# A nanobody against a RING-CH-type domain: reading the interface

The surface covered by this nanobody had two parts: a largely hydrophobic strand with the loop leading into it, and a helical face bearing lysine, arginine and aromatic side chains. It belonged to a RING-CH-type domain-containing protein from a Candidatus Rokubacteria bacterium. All structures and all verdicts on binding came from computation, with nothing measured in the laboratory.

Target sequence: MDAELIRAKIRHKLRTGDLPDRHLLVLAIGPGTGKRCNACDREIYPSDVQCQCDLAVGGGVWFHKTCFALWKRVLRG

Starting nanobody, 125 residues: QVQLVESGGGSVQAGGSLRLSCAASGSTSSIGIFGWFRQAPGKEREGVAALDTSSGSTYYADSVKGRFTVSLDNAKNTVYLQMNSLKPEDTALYYCAADDQKLRVVFEDDLYDYWGQGTQVTVSA

Predicted complex (target, then binder):
């Protein structure tokens, strides 16, 4: 997926509240486990790198590592 | 954006001490974690120490525990690595790193976005 398309999707989700706009706790990084990435909405395959993060309210947030990097950049402005 | 600048590297005989400094500038209030990493010639980069900025919790690799101490001076936005009882095996290029997020996996270098240029530490027998 094009990085510009993913960045646009992230900006939209930040505006709507469908992605966190604050710091996360990163619990783990490793091969994908079939979770759906919260940034791009696509599956994280075993050949991908997955970031597993925690929300303060007890929910998980899952990212492709590349999407995680894009999310961090969008938050920084 | 955050810039990190290391200093304090040098040459020392085994058993000696050095203190590395890492001065942070820019958007430093957003930093959730500082990490110290090192890379010896021909080896992969490895985590040495880390400090969570909100809790003050510190983390150490087994190979340096009891000998190295990481600390933060919030007023100066400077993180330190005090290295005591140095061994030839500690010879490496030492890097300061930081990220905005809190990390449970504190020694995963791929998760740190901000890096210094590195400072050389050489410990002779």
């Amino acid at each position: 997926m094009d990085a510009e398309l993913i960045r646009a999707k992230i900006r939209h989700k930040l505006r709507t509240g469908d992605l966190p706009d604050r710091h996360l706790l990163v619990l783990a990084i490793g091969p994908g486990t079939g979770k759906r990435c919260n940034a791009c909405d696509r599956e994280i395959y075993p050949s991908d790198v997955q970031c597993q993060c925690d929300l303060a309210v007890g929910g998980g947030v899952w990212f492709h590592k590349t999407c995680f990097a894009l999310w961090k950049r969008v938050l920084r402005g | 954006q955050v810039q990190l600048v290391e200093s304090g590297g040098g040459s020392v005989q085994a058993g000696g001490s050095l203190r590395l400094s890492c001065a942070a500038s820019g958007s430093t209030s957003s930093i959730g974690i500082f990490g110290w990493f090192r890379q010896a010639p021909g080896k992969e980069r490895e985590g040495v120490a880390a400090l969570d900025t909100s809790s003050g919790s510190t983390y150490y690799a087994d190979s340096v525990k009891g000998r190295f101490t990481v600390s933060l001076d919030n007023a100066k936005n400077t993180v330190y690595l005090q290295m005591n009882s140095l061994k030839p095996e500690d010879t490496a290029l030492y890097y300061c790193a930081a990220d905005d997020q809190k990390l449970r996996v504190v020694f995963e270098d791929d998760l740190y976005d901000y890096w210094g240029q590195g400072t050389q530490v050489t410990v002779s027998a």

Residues are numbered sequentially along each chain, without an antibody numbering scheme. On the target, the loop held His23 and Leu24, the strand ran from Leu25 to Ile29, and the helical face presented Lys65, Phe68, Trp71, Lys72 and Arg76. The starting nanobody met this surface through its third complementarity-determining loop, CDR3, where every mutation lay. Each trial was built on and compared with the working design, meaning the best one up to that point.

## The basic helical face and the end of the strand

Trial 1 made D99S, replacing a binder aspartate that formed salt bridges with the target's Lys72 and Arg76. The mutant ranked far worse. It could not be placed on the target with confidence, so no new contacts could be assigned. Serine is shorter and uncharged, which suggests that the carboxylate had helped anchor CDR3 against this positive patch.

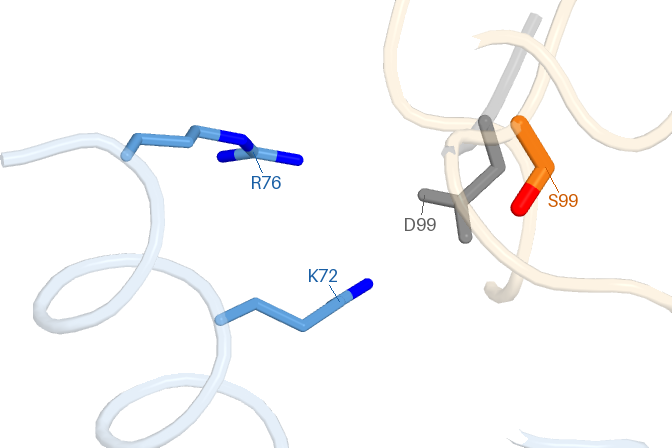
The D99S mutation near target Lys72 and Arg76, with the old side chain in gray, the new one in orange and target residues in blue. These views use one predicted model apiece and draw its polar contacts as dashes; the text goes by what most predictions agree on, which may be fewer bonds.

In trial 2, E108D shortened a binder glutamate that rested against the target's Ile29. Predicted affinity was lower. Asp108 only grazed Ile29, and the binder's Arg104 and Val105 lost contact with Leu25 and Leu27, respectively, although its Asp110 gained a salt bridge to Lys65. With the charge unchanged, the likely cost was the missing methylene, which had supplied reach and nonpolar surface.

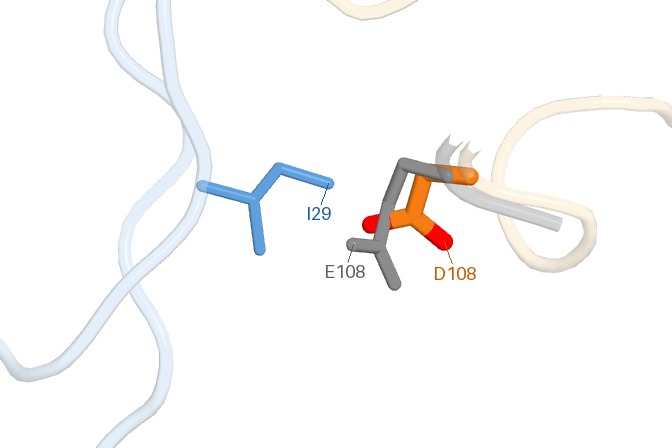
The E108D mutation beside target Ile29.

Trial 3 introduced D110Q where the binder's aspartate lay against the target's Lys65. The change was predicted to boost binding, and it entered the working design. Gln110 kept the Lys65 contact and also reached Ile29. A longer, neutral side chain plausibly suited a spot shared by a lysine and a hydrophobic residue, even though it gave up a negative charge.

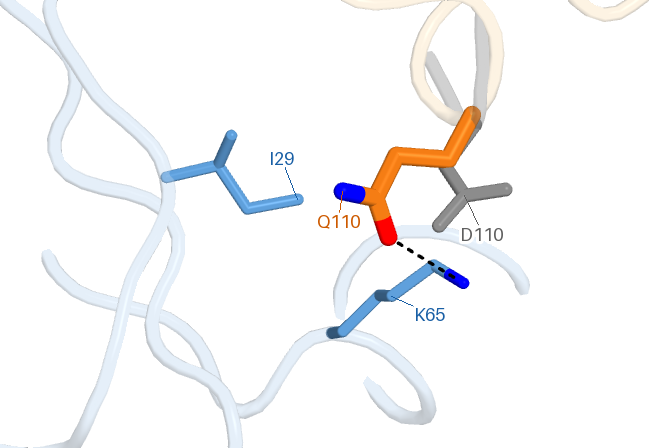
The D110Q mutation with target Ile29 and Lys65.

Trial 4, Y114G, removed the side chain of a binder tyrosine that was hydrogen-bonded to the target's Arg76. The predicted effect was negative. Gly114 made no lasting contact with the target. Loss of the hydrogen bond was the simplest explanation, and glycine may also have loosened the base of CDR3.

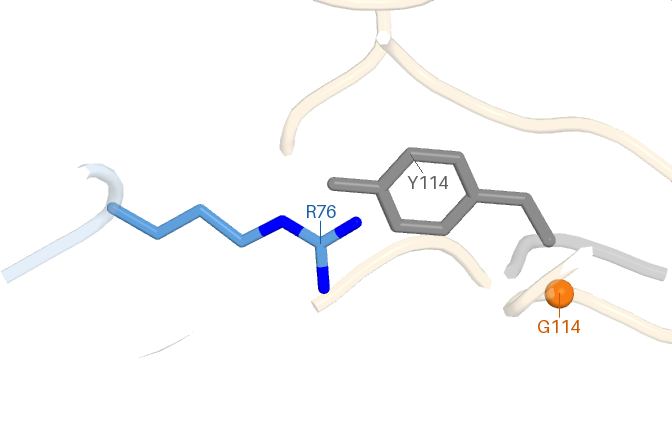
The Y114G mutation near target Arg76.

## Along the strand and around Arg76

Trial 5 tested R104M. The binder's Arg104 lay across the target's Leu25 and Leu27 while its main chain hydrogen-bonded to that of Val26. The methionine version ranked worse. Met104 preserved all of these interactions, so the contacts did not explain the result. Hydrophobic neighbors alone were evidently a poor guide to the preferred residue.

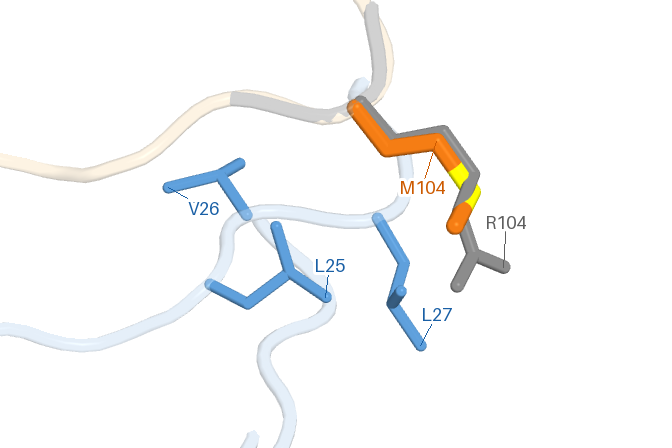
The R104M mutation with target Leu25, Val26 and Leu27.

Trial 6 made D100Q, at a binder aspartate that formed a salt bridge with the target's Arg76. Predicted affinity fell steeply. Gln100 still touched Arg76 but could not pair with its charge, and the binder's Asp113 no longer nestled against that arginine. The same substitution had been favorable at position 110, but here it removed a salt bridge, probably the main cost.

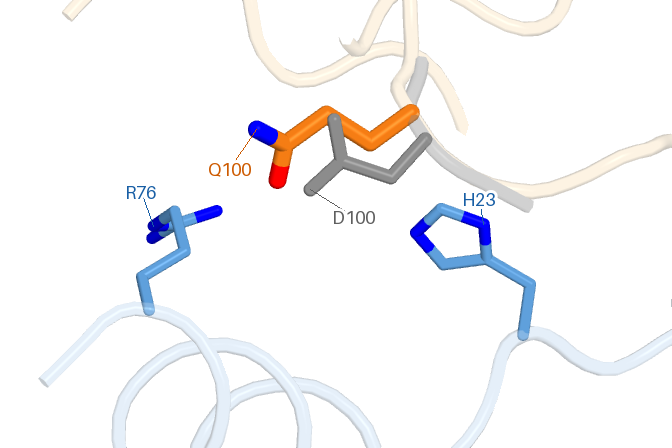
The D100Q mutation with target His23 and Arg76.

In trial 7, D113S replaced a binder aspartate that made salt bridges to the target's Lys72 and Arg76 and sat snugly against the latter. This was expected to hurt binding severely. Ser113 retained only a hydrogen bond to Lys72. Together with the trials at positions 99 and 100, the result suggested that neutral polar groups were poor substitutes for carboxylates at this basic patch.

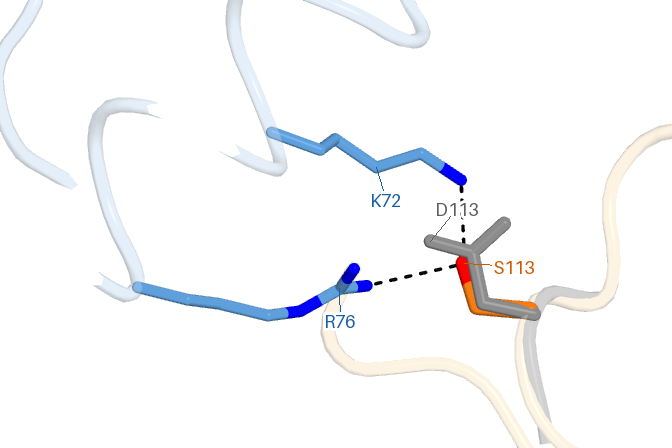
The D113S mutation with target Lys72 and Arg76.

## Nonpolar contacts around Val26

Trial 8, L103V, trimmed a binder leucine that leaned on the target's Val26. The mutation was predicted to diminish binding. Val103 merely brushed Leu25 and Val26. Valine is also hydrophobic, but it is shorter and branches next to the backbone, so it probably lacked the reach for close packing.

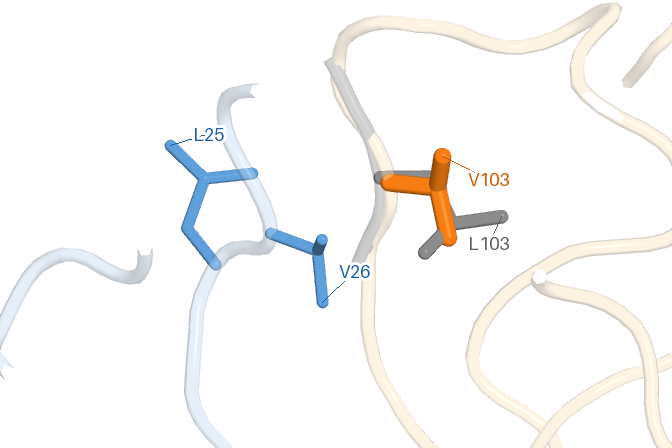
The L103V mutation with target Leu25 and Val26.

Trial 9 put L103F at the same position, again replacing the leucine that touched Val26. The design ranked about the same, and leucine was kept. Phe103 maintained the Val26 contact, while the binder's Lys102 lost its contact with the target's Leu25. The position appeared to need enough length to reach Val26, with no net reward for further bulk.

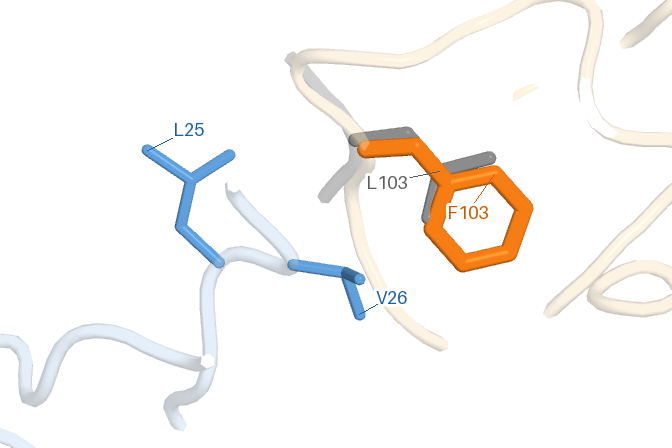
The L103F mutation with target Leu25 and Val26.

Trial 10 made V105M, where the binder's valine fitted against the target's Leu27 and Ala28. The predicted effect was strongly negative. No reliable bound arrangement emerged, leaving the methionine's contacts unknown. One possibility was that a long, flexible side chain could not sit where the compact valine had.

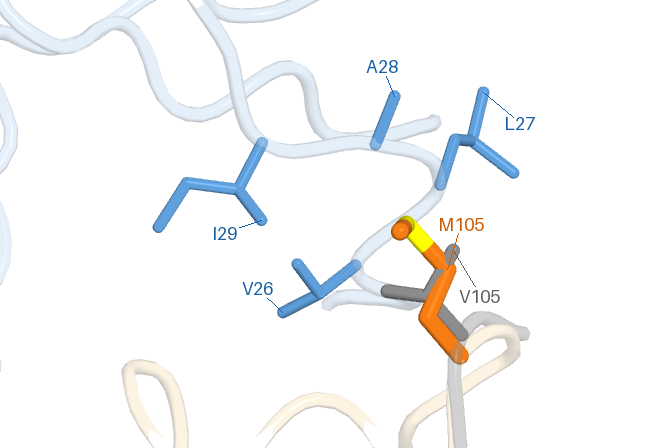
The V105M mutation beside the target strand from Val26 to Ile29.

In trial 11, L111M changed a binder leucine in contact with the target's Val26 and Ile29. The mutant ranked far worse. Yet Met111 kept those partners and extended to the target's Cys51 and Phe68, and the binder's Gln101 also reached Phe68. The contacts did not account for the decline, though leucine's branched shape may have fitted better. Touching more of the target did not guarantee a better prediction.

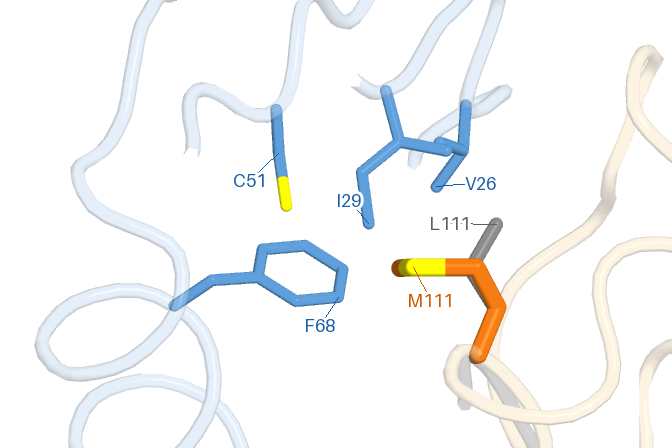
The L111M mutation with target Val26, Ile29, Cys51 and Phe68.

## Between His23 and Arg76

Trial 12, D100E, lengthened the binder aspartate that formed a salt bridge with the target's Arg76. Predicted affinity was higher, and the mutation joined D110Q in the working design. Glu100 kept the salt bridge, lay against the target's His23 and made a backbone hydrogen bond to it; the binder's Gln101 also gained contact with Val26. Glutamine, of similar length, had fared badly, so the extra reach apparently paid only when the charge was retained.

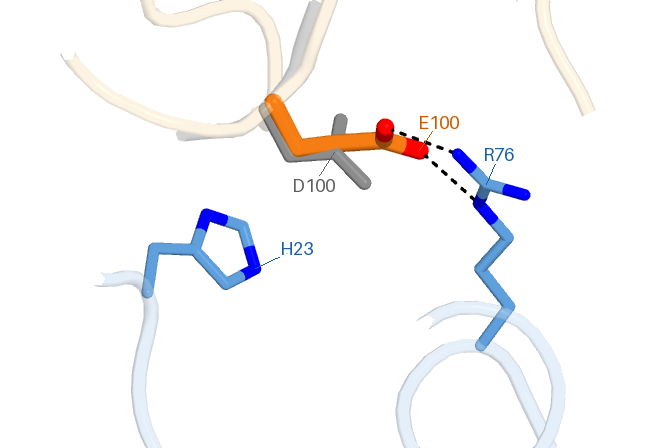
The D100E mutation with target His23 and Arg76.

Trial 13 applied Y114L to the binder tyrosine that hydrogen-bonded to the target's Arg76. It was predicted to diminish binding greatly. Leu114 had no persistent partner on the target, and the binder's Glu100 and Gln101 lost their packing against His23 and Val26, respectively. Neither leucine nor glycine could replace tyrosine, which pointed to a role for its hydroxyl, its ring or both, rather than for hydrophobic bulk alone.

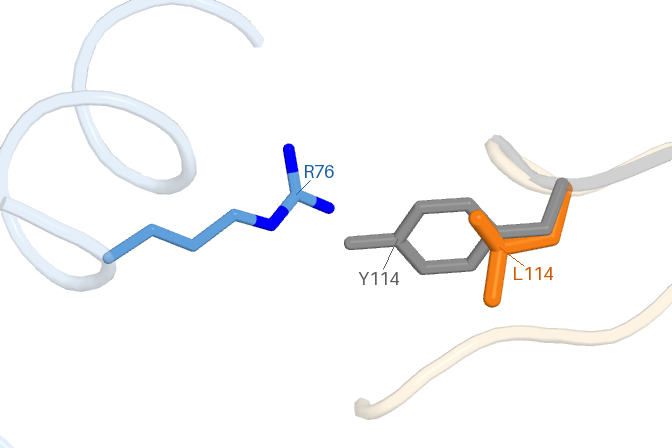
The Y114L mutation near target Arg76.

## The strand edge from Leu24 to Ala28

Trial 14 made K102R. The binder's Lys102 formed main-chain hydrogen bonds with the target's Leu24 and Val26 and lay alongside Leu25. The swap was expected to help binding and was carried into the working design. Arg102 made the same contacts, so they left the gain unexplained. Its broad, flat guanidinium group may have covered Leu25 more effectively.

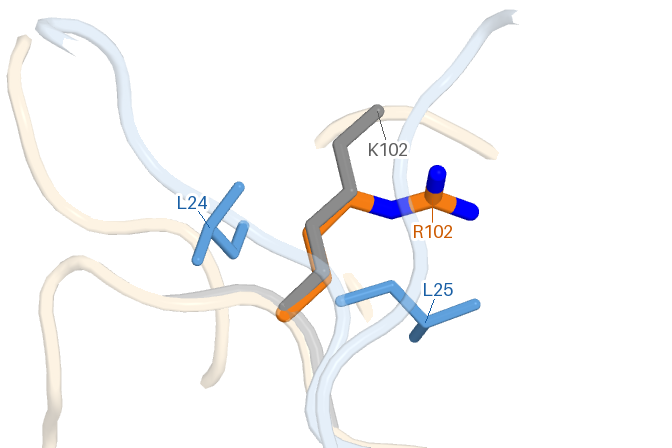
The K102R mutation with target Leu24 and Leu25.

In trial 15, V105L enlarged the binder valine that touched the target's Leu27 and Ala28. The resulting design ranked worse. Leu105 stayed against Ala28 but lost Leu27. Since methionine had also been unfavorable, the site seemed to prefer a compact residue, perhaps because valine's branching near the backbone suits an extended chain.

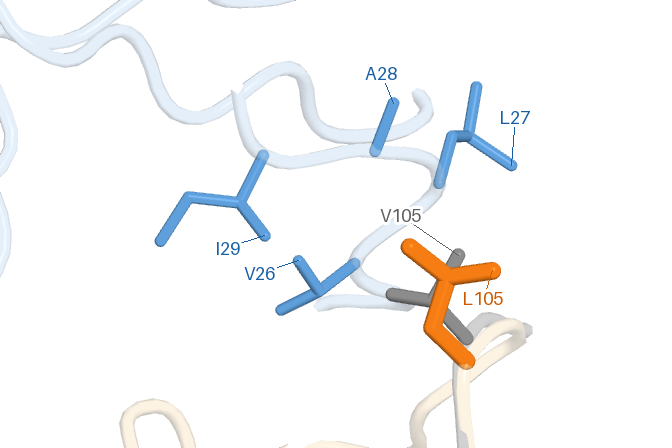
The V105L mutation beside the target strand from Val26 to Ile29.

Trial 16 tested R102N, replacing the binder arginine that paired its backbone with the target's Leu24 and Val26 and rested on Leu25. The predicted effect was negative. Asn102 kept the main-chain hydrogen bonds but no longer touched Leu25. Lysine and arginine both offer a long aliphatic stem, which asparagine lacks, although the loss of positive charge may also have mattered.

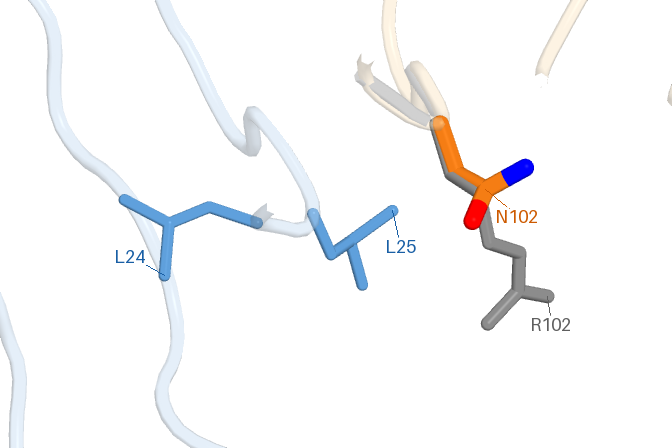
The R102N mutation with target Leu24 and Leu25.

## The assembled interface

The best design overall carried D100E+K102R+D110Q. It ranked far better than the starting nanobody, and its interface was predicted with confidence.

Final sequence: QVQLVESGGGSVQAGGSLRLSCAASGSTSSIGIFGWFRQAPGKEREGVAALDTSSGSTYYADSVKGRFTVSLDNAKNTVYLQMNSLKPEDTALYYCAADEQRLRVVFEDQLYDYWGQGTQVTVSA

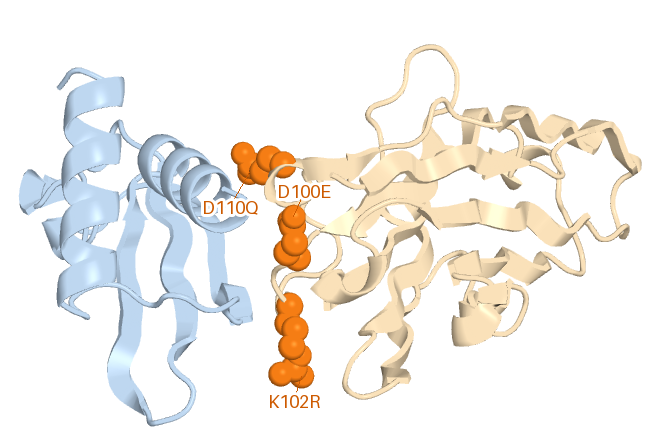
The whole final complex, with the target in pale blue, the binder in pale orange and the side chains that differ from the start as orange spheres.

At the helical face, the predictions favored acidic binder residues. In the final model Asp99 paired with the target's Lys72, Glu100 with Arg76, and Asp113 with both, while Tyr114 hydrogen-bonded to Arg76. Position 100 did best with glutamate, which also reached His23. The binder's Gln101, never varied, linked the two parts of the site by touching the target's His23, Val26, Trp71 and Lys72 and hydrogen-bonding to the Leu24 backbone.

Along the target strand, the predictions favored backbone pairing through binder positions 102 and 104, with arginine at each lying over the target's leucines. The nonpolar positions called for particular shapes: leucine or phenylalanine at 103, compact valine at 105 and leucine at 111. Near the target's Ile29, the longer Glu108 and Gln110 were preferred to aspartate.

The changes to avoid, by these predictions, were neutralizing the acids facing Lys72 and Arg76, replacing Tyr114 with glycine or leucine, shortening the side chains at 102, 103 or 108, enlarging Val105, and treating methionine as a safe substitute at 104 or 111.